# Antibody Fv variants against a DUF465 domain-containing protein

The target was a DUF465 domain-containing protein from Alphaproteobacteria.

Target sequence: MGLNGIVERLDKYQKRVASGRAEKIKPHHIQKAIEKLTAKEVELVAELAGVTKPSKRLRFEEKISMIQKQVERAKWLAQQI

Starting Fv, numbered sequentially along each chain: VH: EVQLQESGPSLVKPSQTLSLTCSVTGDSITSDSWSWIRKFPGNKLEYMGYIDDLGPPLYHPSLKSRISITRDTSKNQYYLQLNSVTTEDTATYYCASSNGDVWGAGTTVTVSS VL: DIVLTQSPATLSVTPGDSVSLSCRASQSVSLLLHWYQQKSHESPRLLIKYAAILESGIPSRFSGSGSGTDFTLSINSVETEDFGMYFCQQSAGITDTFGGGTKLEIK

A model of the two together, with the target as the first chain:
Amino acid sequence: MGLNGIVERLDKYQKRVASGRAEKIKPHHIQKAIEKLTAKEVELVAELAGVTKPSKRLRFEEKISMIQKQVERAKWLAQQI
Amino acid sequence: EVQLQESGPSLVKPSQTLSLTCSVTGDSITSDSWSWIRKFPGNKLEYMGYIDDLGPPLYHPSLKSRISITRDTSKNQYYLQLNSVTTEDTATYYCASSNGDVWGAGTTVTVSS
Amino acid sequence: DIVLTQSPATLSVTPGDSVSLSCRASQSVSLLLHWYQQKSHESPRLLIKYAAILESGIPSRFSGSGSGTDFTLSINSVETEDFGMYFCQQSAGITDTFGGGTKLEIK
């Protein structure tokens, strides 16, 4: 499952929590999402060190920021189940 | 250049609510993620919680029954409320970007009768 | 919570010495370990992110290493401006946590 698929899954999970259906969320799925997101986060931060073009640097920084926000959403979800 | 500044009372009585404001300049609070951290006497740091533009606030489990983090995008501010304080809540409170690259100067809050 | 144990608690050195500060995690944090410096009456300053990546504007005498549970911050040839507190922080667990700190002081 790619990053977009993980984000969509987390979005569905957040909606389930909001509607009181958290019991349908398996903790293992959230933990795997955190692992995949944090692995991608570390990869992009390491790659950013070699990026010199400003427009590419900005795009990397925006992607890293979005991944960091998704990790925090996943951590919040883990606390709800 | 992004700058953060905490503001609020320096003295709060036990059982009252501690309310702090973080004022952000140089960027919109919706473009980043923000945290509250406190430093106790004795140099112990505690991560209190997190807020961004996507989801509900995230709180340290030991605080979640009495903490609230909110924001006001029109004022470019985010807030900490800590209910039912005791002397153990005496600390220097910092607002910071969640990745830790920008911090406010900190505000010392004493909880005392 | 993931407990970060920093050692030593205090490190007394002369400028020019090289030092290593330890941070041990109670469970793996992968590379999600970050180092901060805090001098008296100042806010924390990020030095190293993701175990080994130097933050922009930080002198190259600072370096970090490790992964999983054992991490090291190294300062090659300590300068007078380096004295103060050093904290590690992890961002891998459900709740971020900080180590208890190491005080770097002049001998």

All structures and effects described here were computed predictions, and none was measured in a laboratory.

## The heavy-chain loops and light-chain CDR-L3

The first candidate carried heavy-chain Ser98→Thr, at a CDR-H3 position with no consistent target contact. The change was predicted to be very harmful, and the starting design remained the running best. The variant could not be placed reliably on the target. Threonine's extra methyl group may have disturbed the short loop, but the contacts offered no explanation.

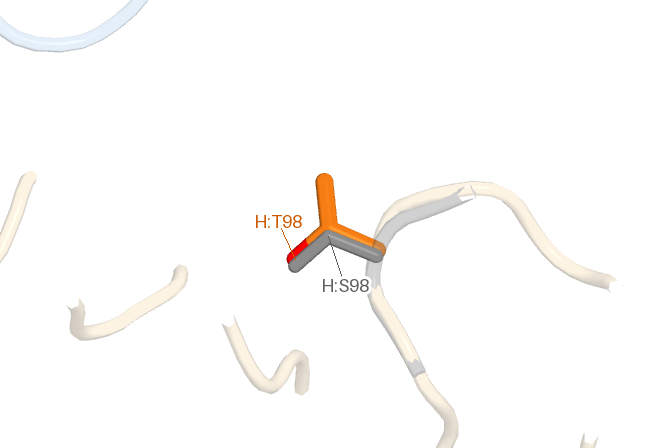
Heavy-chain Ser98→Thr overlaid on the earlier pose, with the old side chain gray and the new one orange; target residues, blue in close-ups, are too distant to appear. Each close-up shows one of several predicted models, with close polar atoms joined by dashes; the text counts only contacts that most of the models share.

The second candidate combined heavy-chain Asp52→Leu and Leu58→Phe in CDR-H2 with light-chain Asp96→Tyr in CDR-L3. Asp52 had rested against target Lys69, and Leu58 against target Lys75 and Trp76. Asp96 had formed a salt bridge with target Lys75 while lying near the similarly charged target Glu72. Together the changes were predicted to be helpful, and all three entered the running best.

Leu52 now lay against target Glu72 and Arg73, Phe58 extended its packing to target Gln79, and Tyr96 hydrogen-bonded to target Gln68 and Glu72. Removing negative charge near Glu72 and adding nonpolar surface plausibly outweighed the lost salt bridge, although no single change could be credited.

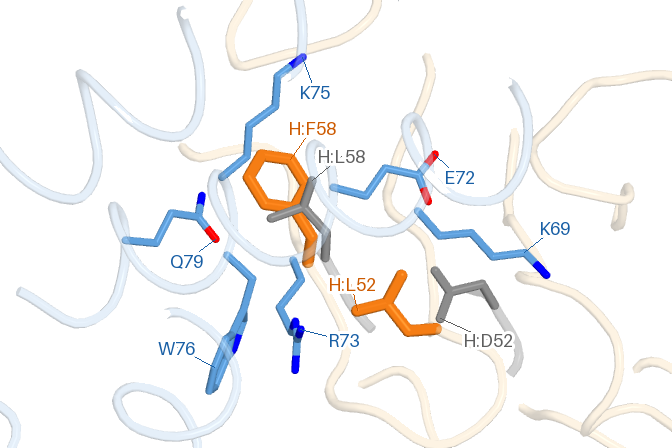
Heavy-chain Leu58→Phe and Asp52→Leu with target Lys69, Glu72, Arg73, Lys75, Trp76 and Gln79.

Light-chain Ser91→Asn altered a CDR-L3 residue whose backbone hydrogen-bonded to target Lys75. It was predicted to be harmless, with no clear gain, and was not retained. Asparagine kept the bond, as might be expected of a main-chain interaction.

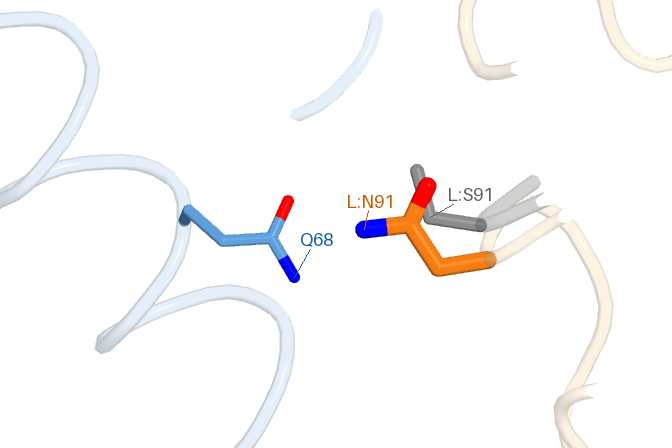
Light-chain Ser91→Asn with target Gln68.

## Light-chain CDR-L2

Light-chain Tyr50→Trp replaced a ring that hydrogen-bonded to target Glu41 and packed against target Glu41, Val45 and Ile64. This candidate was predicted to be harmful and was dropped. Tryptophan still touched Val45 and Ile64 and reached target Leu48, but it lost both interactions with Glu41. The added hydrophobic contact apparently could not replace a well-placed hydroxyl at this partly polar site.

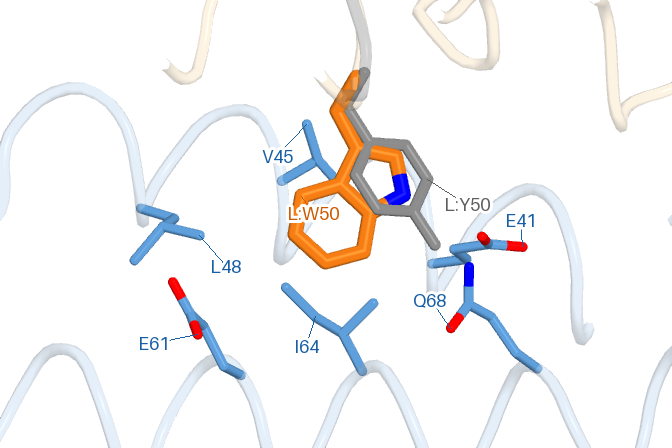
Light-chain Tyr50→Trp with target Glu41, Val45, Leu48, Glu61, Ile64 and Gln68.

## The loops around target Lys69 and Lys75

Another candidate joined heavy-chain Pro57→Leu to light-chain Ser91→Tyr and Gly93→Asp. All three original residues made backbone hydrogen bonds, Pro57 to target Trp76 and the other two to target Lys75. The set was predicted to be harmful, so the running best stood.

Leu57 packed against target Lys75 and Trp76, but Tyr91 and Asp93 only grazed the target, and all three bonds disappeared. Heavy-chain Tyr50 also lost its hold on target Glu72. Larger side chains may have shifted the loops out of hydrogen-bonding position, though their separate effects were unresolved.

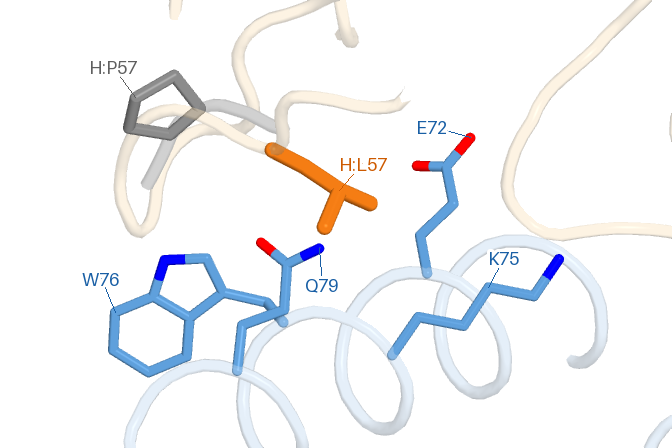
Heavy-chain Pro57→Leu, with the earlier binder overlaid on the new pose, beside target Glu72, Lys75, Trp76 and Gln79.

Heavy-chain Ser31→Pro in CDR-H1 was tested with light-chain Ser30→Gly in CDR-L1 and Ala92→Gly in CDR-L3. The original residues had only brushed target Lys69, Val42 and Lys75, respectively. This combination was predicted to be harmful and was discarded. Pro31 and Gly92 remained marginal contacts, while Gly30 made no lasting one. These small differences did not account for the result, which may have reflected altered loop shape or flexibility.

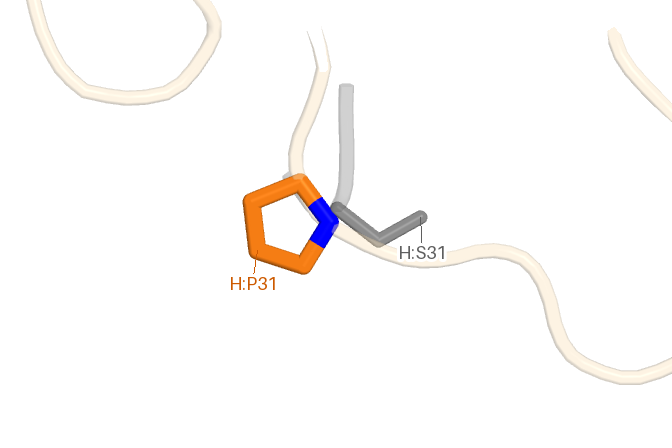
Heavy-chain Ser31→Pro, with no target residue near enough to be drawn.

Light-chain Ala92→Tyr enlarged, on its own, the alanine that lightly touched target Lys75. Predicted to be helpful, it became part of the running best. Tyr92 packed against target Thr38 and made a backbone hydrogen bond to Lys75, although light-chain Leu32 lost contact with target Val42. The ring probably reached a patch of helix that alanine was too short to cover.

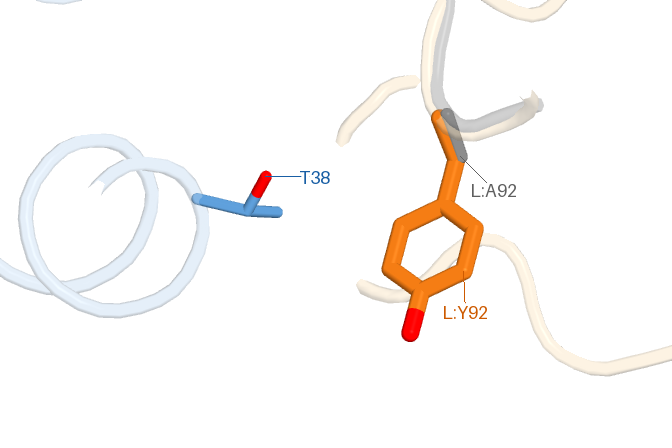
Light-chain Ala92→Tyr with target Thr38.

Light-chain Ser91→Asn was then tried beside the new tyrosine, with the serine backbone still bonded to target Lys75. Again it was predicted to be harmless and was not adopted. The Lys75 bond persisted. Further away, a backbone bond from light-chain Leu54 to target Arg57 vanished, as did a like-charge approach by light-chain Lys49 to the same residue, with no evident net effect.

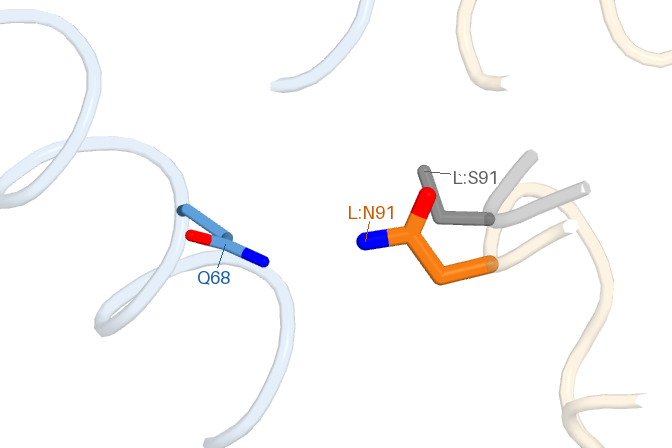
Light-chain Ser91→Asn in the Tyr92 background, with target Gln68.

## Heavy-chain CDR-H2

Heavy-chain Leu52→Glu put an acid in place of the leucine lying against target Glu72 and Arg73. The predicted effect was strongly harmful, and leucine stayed. Glu52 made only glancing contact with target Lys69 and Arg73. Heavy-chain Phe58 came away from target Lys75, and light-chain Lys49 lost its salt bridge to target Glu61. Despite the basic residues nearby, the site seemed to prefer nonpolar packing, perhaps because a carboxylate is costly to bury and is repelled by Glu72. The starting design's Asp52 may have shared this drawback.

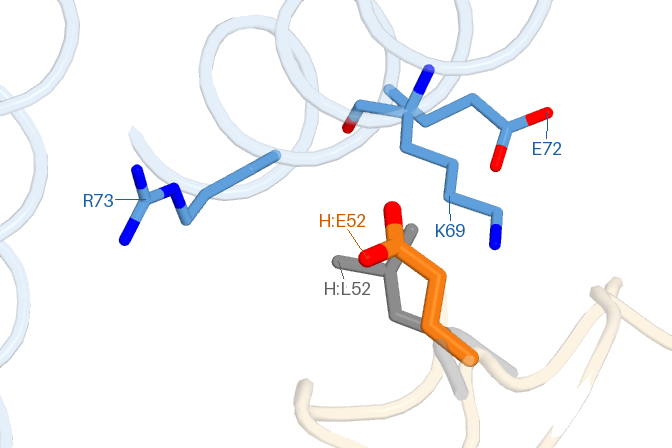
Heavy-chain Leu52→Glu with target Lys69, Glu72 and Arg73.

Heavy-chain Pro56→Gly removed a ring that rested on target Trp76. The change was predicted to be helpful and was carried into the running best. Gly56 scarcely touched Trp76, and heavy-chain Pro57 lost its backbone bond to that residue. However, heavy-chain Leu54 gained packing against target Arg73, while light-chain Leu31 and Leu32 gained target Ala46 and Val42, respectively. Relieving the constraint of two consecutive prolines may have let the Fv settle more favorably.

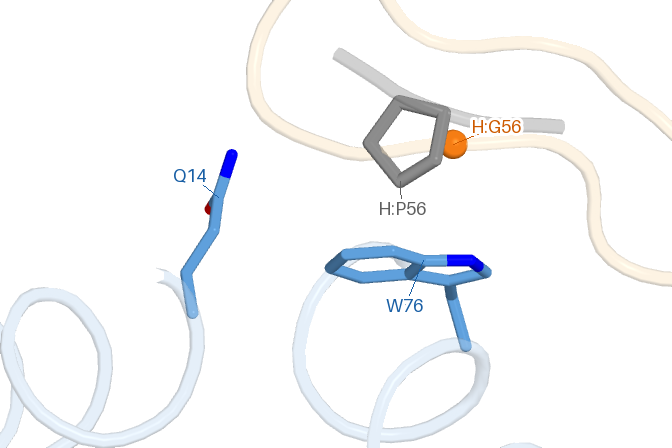
Heavy-chain Pro56→Gly with target Gln14 and Trp76.

The next candidate, heavy-chain Gly56→Asn, restored a side chain at this point of faint contact with target Trp76. It was predicted to be harmless, and glycine was kept. Asn56 packed against Trp76, while the newly gained contacts with target Arg73 and Ala46 lapsed. Because glycine and asparagine fared alike, the earlier benefit probably came from removing proline.

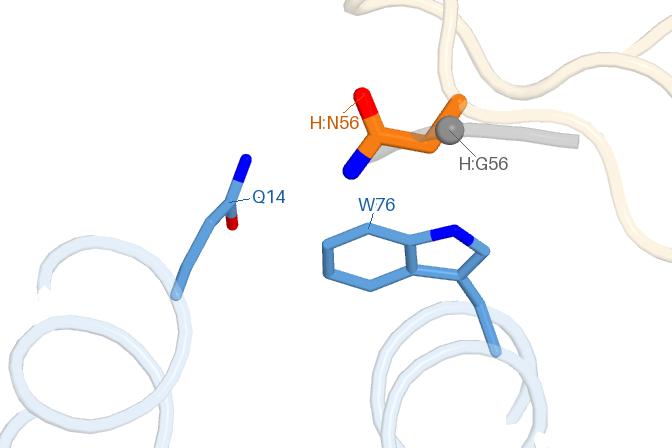
Heavy-chain Gly56→Asn with target Gln14 and Trp76.

## Contacts across both chains

Light-chain Leu32→Phe changed a CDR-L1 residue that lay against target Glu41 and Val42. The larger side chain was predicted to be harmless but was not carried forward. Phe32 added contact with target Thr38, while light-chain Leu31 lost target Val45 and Ala46, suggesting an even trade in packing.

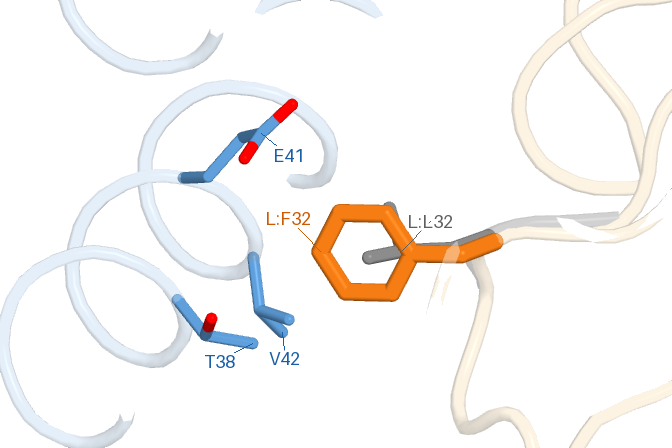
Light-chain Leu32→Phe with target Thr38, Glu41 and Val42.

Heavy-chain Ser31→Asn involved a residue whose backbone by now hydrogen-bonded to target Lys69. The running best was unchanged, as this candidate was also predicted to be harmless. Asn31 preserved the bond, which presumably depended little on the choice between two small polar side chains.

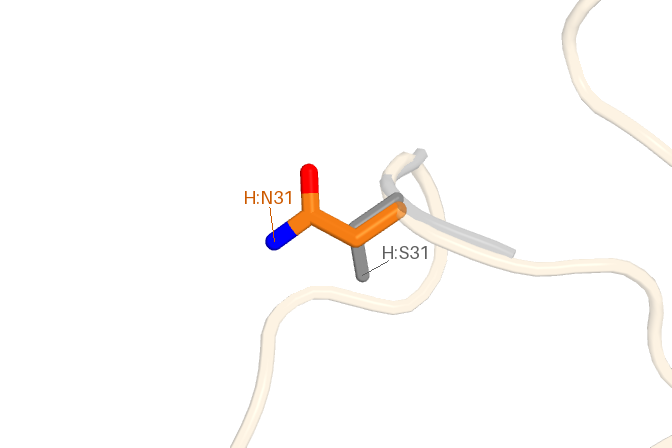
Heavy-chain Ser31→Asn, with no target residue within drawing range.

Light-chain Tyr96→Asn removed the ring whose hydroxyl bonded to target Glu72. The change was predicted to be harmless, and tyrosine was retained. Asn96 only skimmed target Lys75, and light-chain Leu31 and Leu32 lost some packing. The contacts did not explain this tolerance. It suggested that any earlier benefit at this position owed more to removing aspartate than to adding tyrosine.

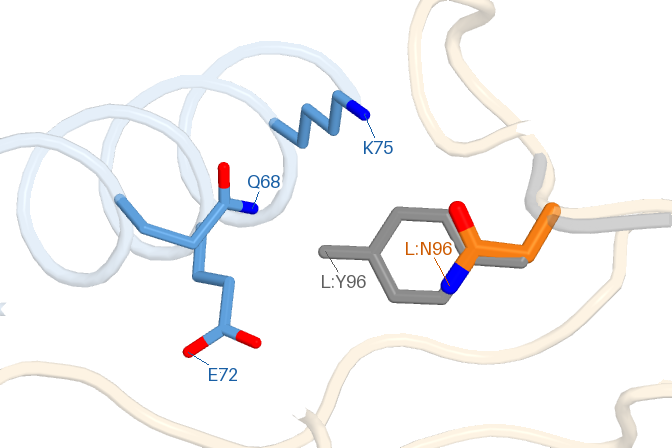
Light-chain Tyr96→Asn with target Gln68, Glu72 and Lys75.

Heavy-chain Leu54→Thr shortened a residue that packed against target Arg73 and made a backbone bond to target Gln14. Predicted to be harmless, it left the running best in place. Thr54 kept only a light touch on Gln14, so both interactions were probably dispensable.

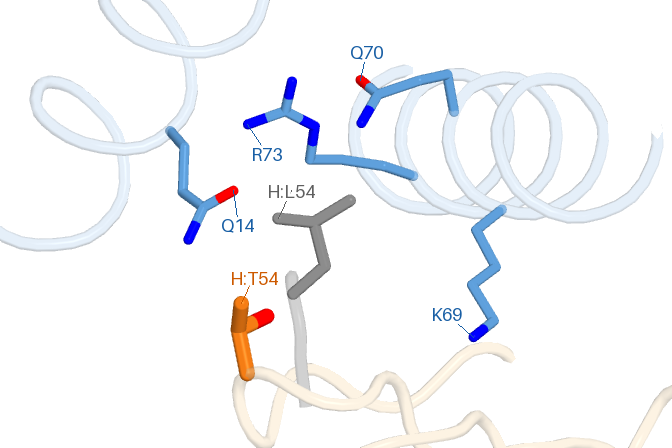
Heavy-chain Leu54→Thr with target Gln14, Lys69, Gln70 and Arg73.

## The interface as a whole

The best design overall was the candidate that introduced Gly56. It carried heavy-chain Asp52→Leu, Pro56→Gly and Leu58→Phe, with light-chain Ala92→Tyr and Asp96→Tyr. It was predicted to be far better than the starting design, and its interface was modelled with confidence.

Final Fv: VH: EVQLQESGPSLVKPSQTLSLTCSVTGDSITSDSWSWIRKFPGNKLEYMGYILDLGGPFYHPSLKSRISITRDTSKNQYYLQLNSVTTEDTATYYCASSNGDVWGAGTTVTVSS VL: DIVLTQSPATLSVTPGDSVSLSCRASQSVSLLLHWYQQKSHESPRLLIKYAAILESGIPSRFSGSGSGTDFTLSINSVETEDFGMYFCQQSYGITYTFGGGTKLEIK

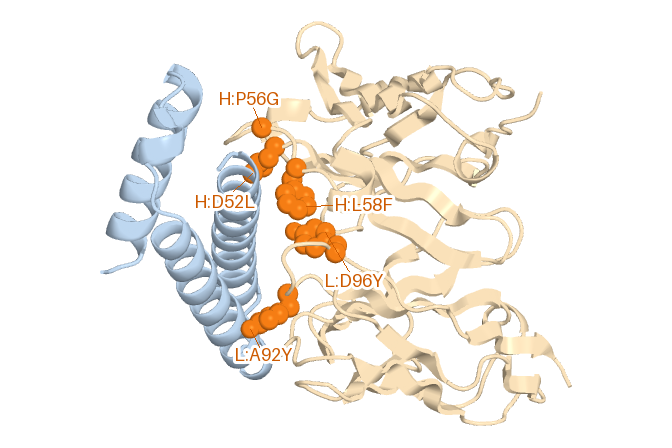
The final complex, with the target pale blue, the binder pale orange and the side chains that differ from the start shown as orange spheres.

Along the target helix from Lys69 to Gln79, the predictions favored a nonpolar leucine at heavy-chain 52 and a flexible residue such as glycine or asparagine at heavy-chain 56. Heavy-chain Phe58 covered target Lys75, Trp76 and Gln79, though its contribution was never isolated. Heavy-chain Ser33 and Tyr50 hydrogen-bonded to target Glu72, and either neutral residue tested at light-chain 96 served. Along the helix from target Thr38 to Leu48, the predictions favored tyrosine at light-chain 50 for its bond to target Glu41, tyrosine at light-chain 92 to reach Thr38, and hydrophobic residues at light-chain 31 and 32.

The predictions argued against an acid at heavy-chain 52, threonine at heavy-chain 98, proline at heavy-chain 56 and tryptophan at light-chain 50. Less certainly, because the changes came in groups, they also disfavored larger side chains that disrupted CDR-L3's backbone bonds to target Lys75, and new glycines or proline at light-chain 30 and 92 and heavy-chain 31.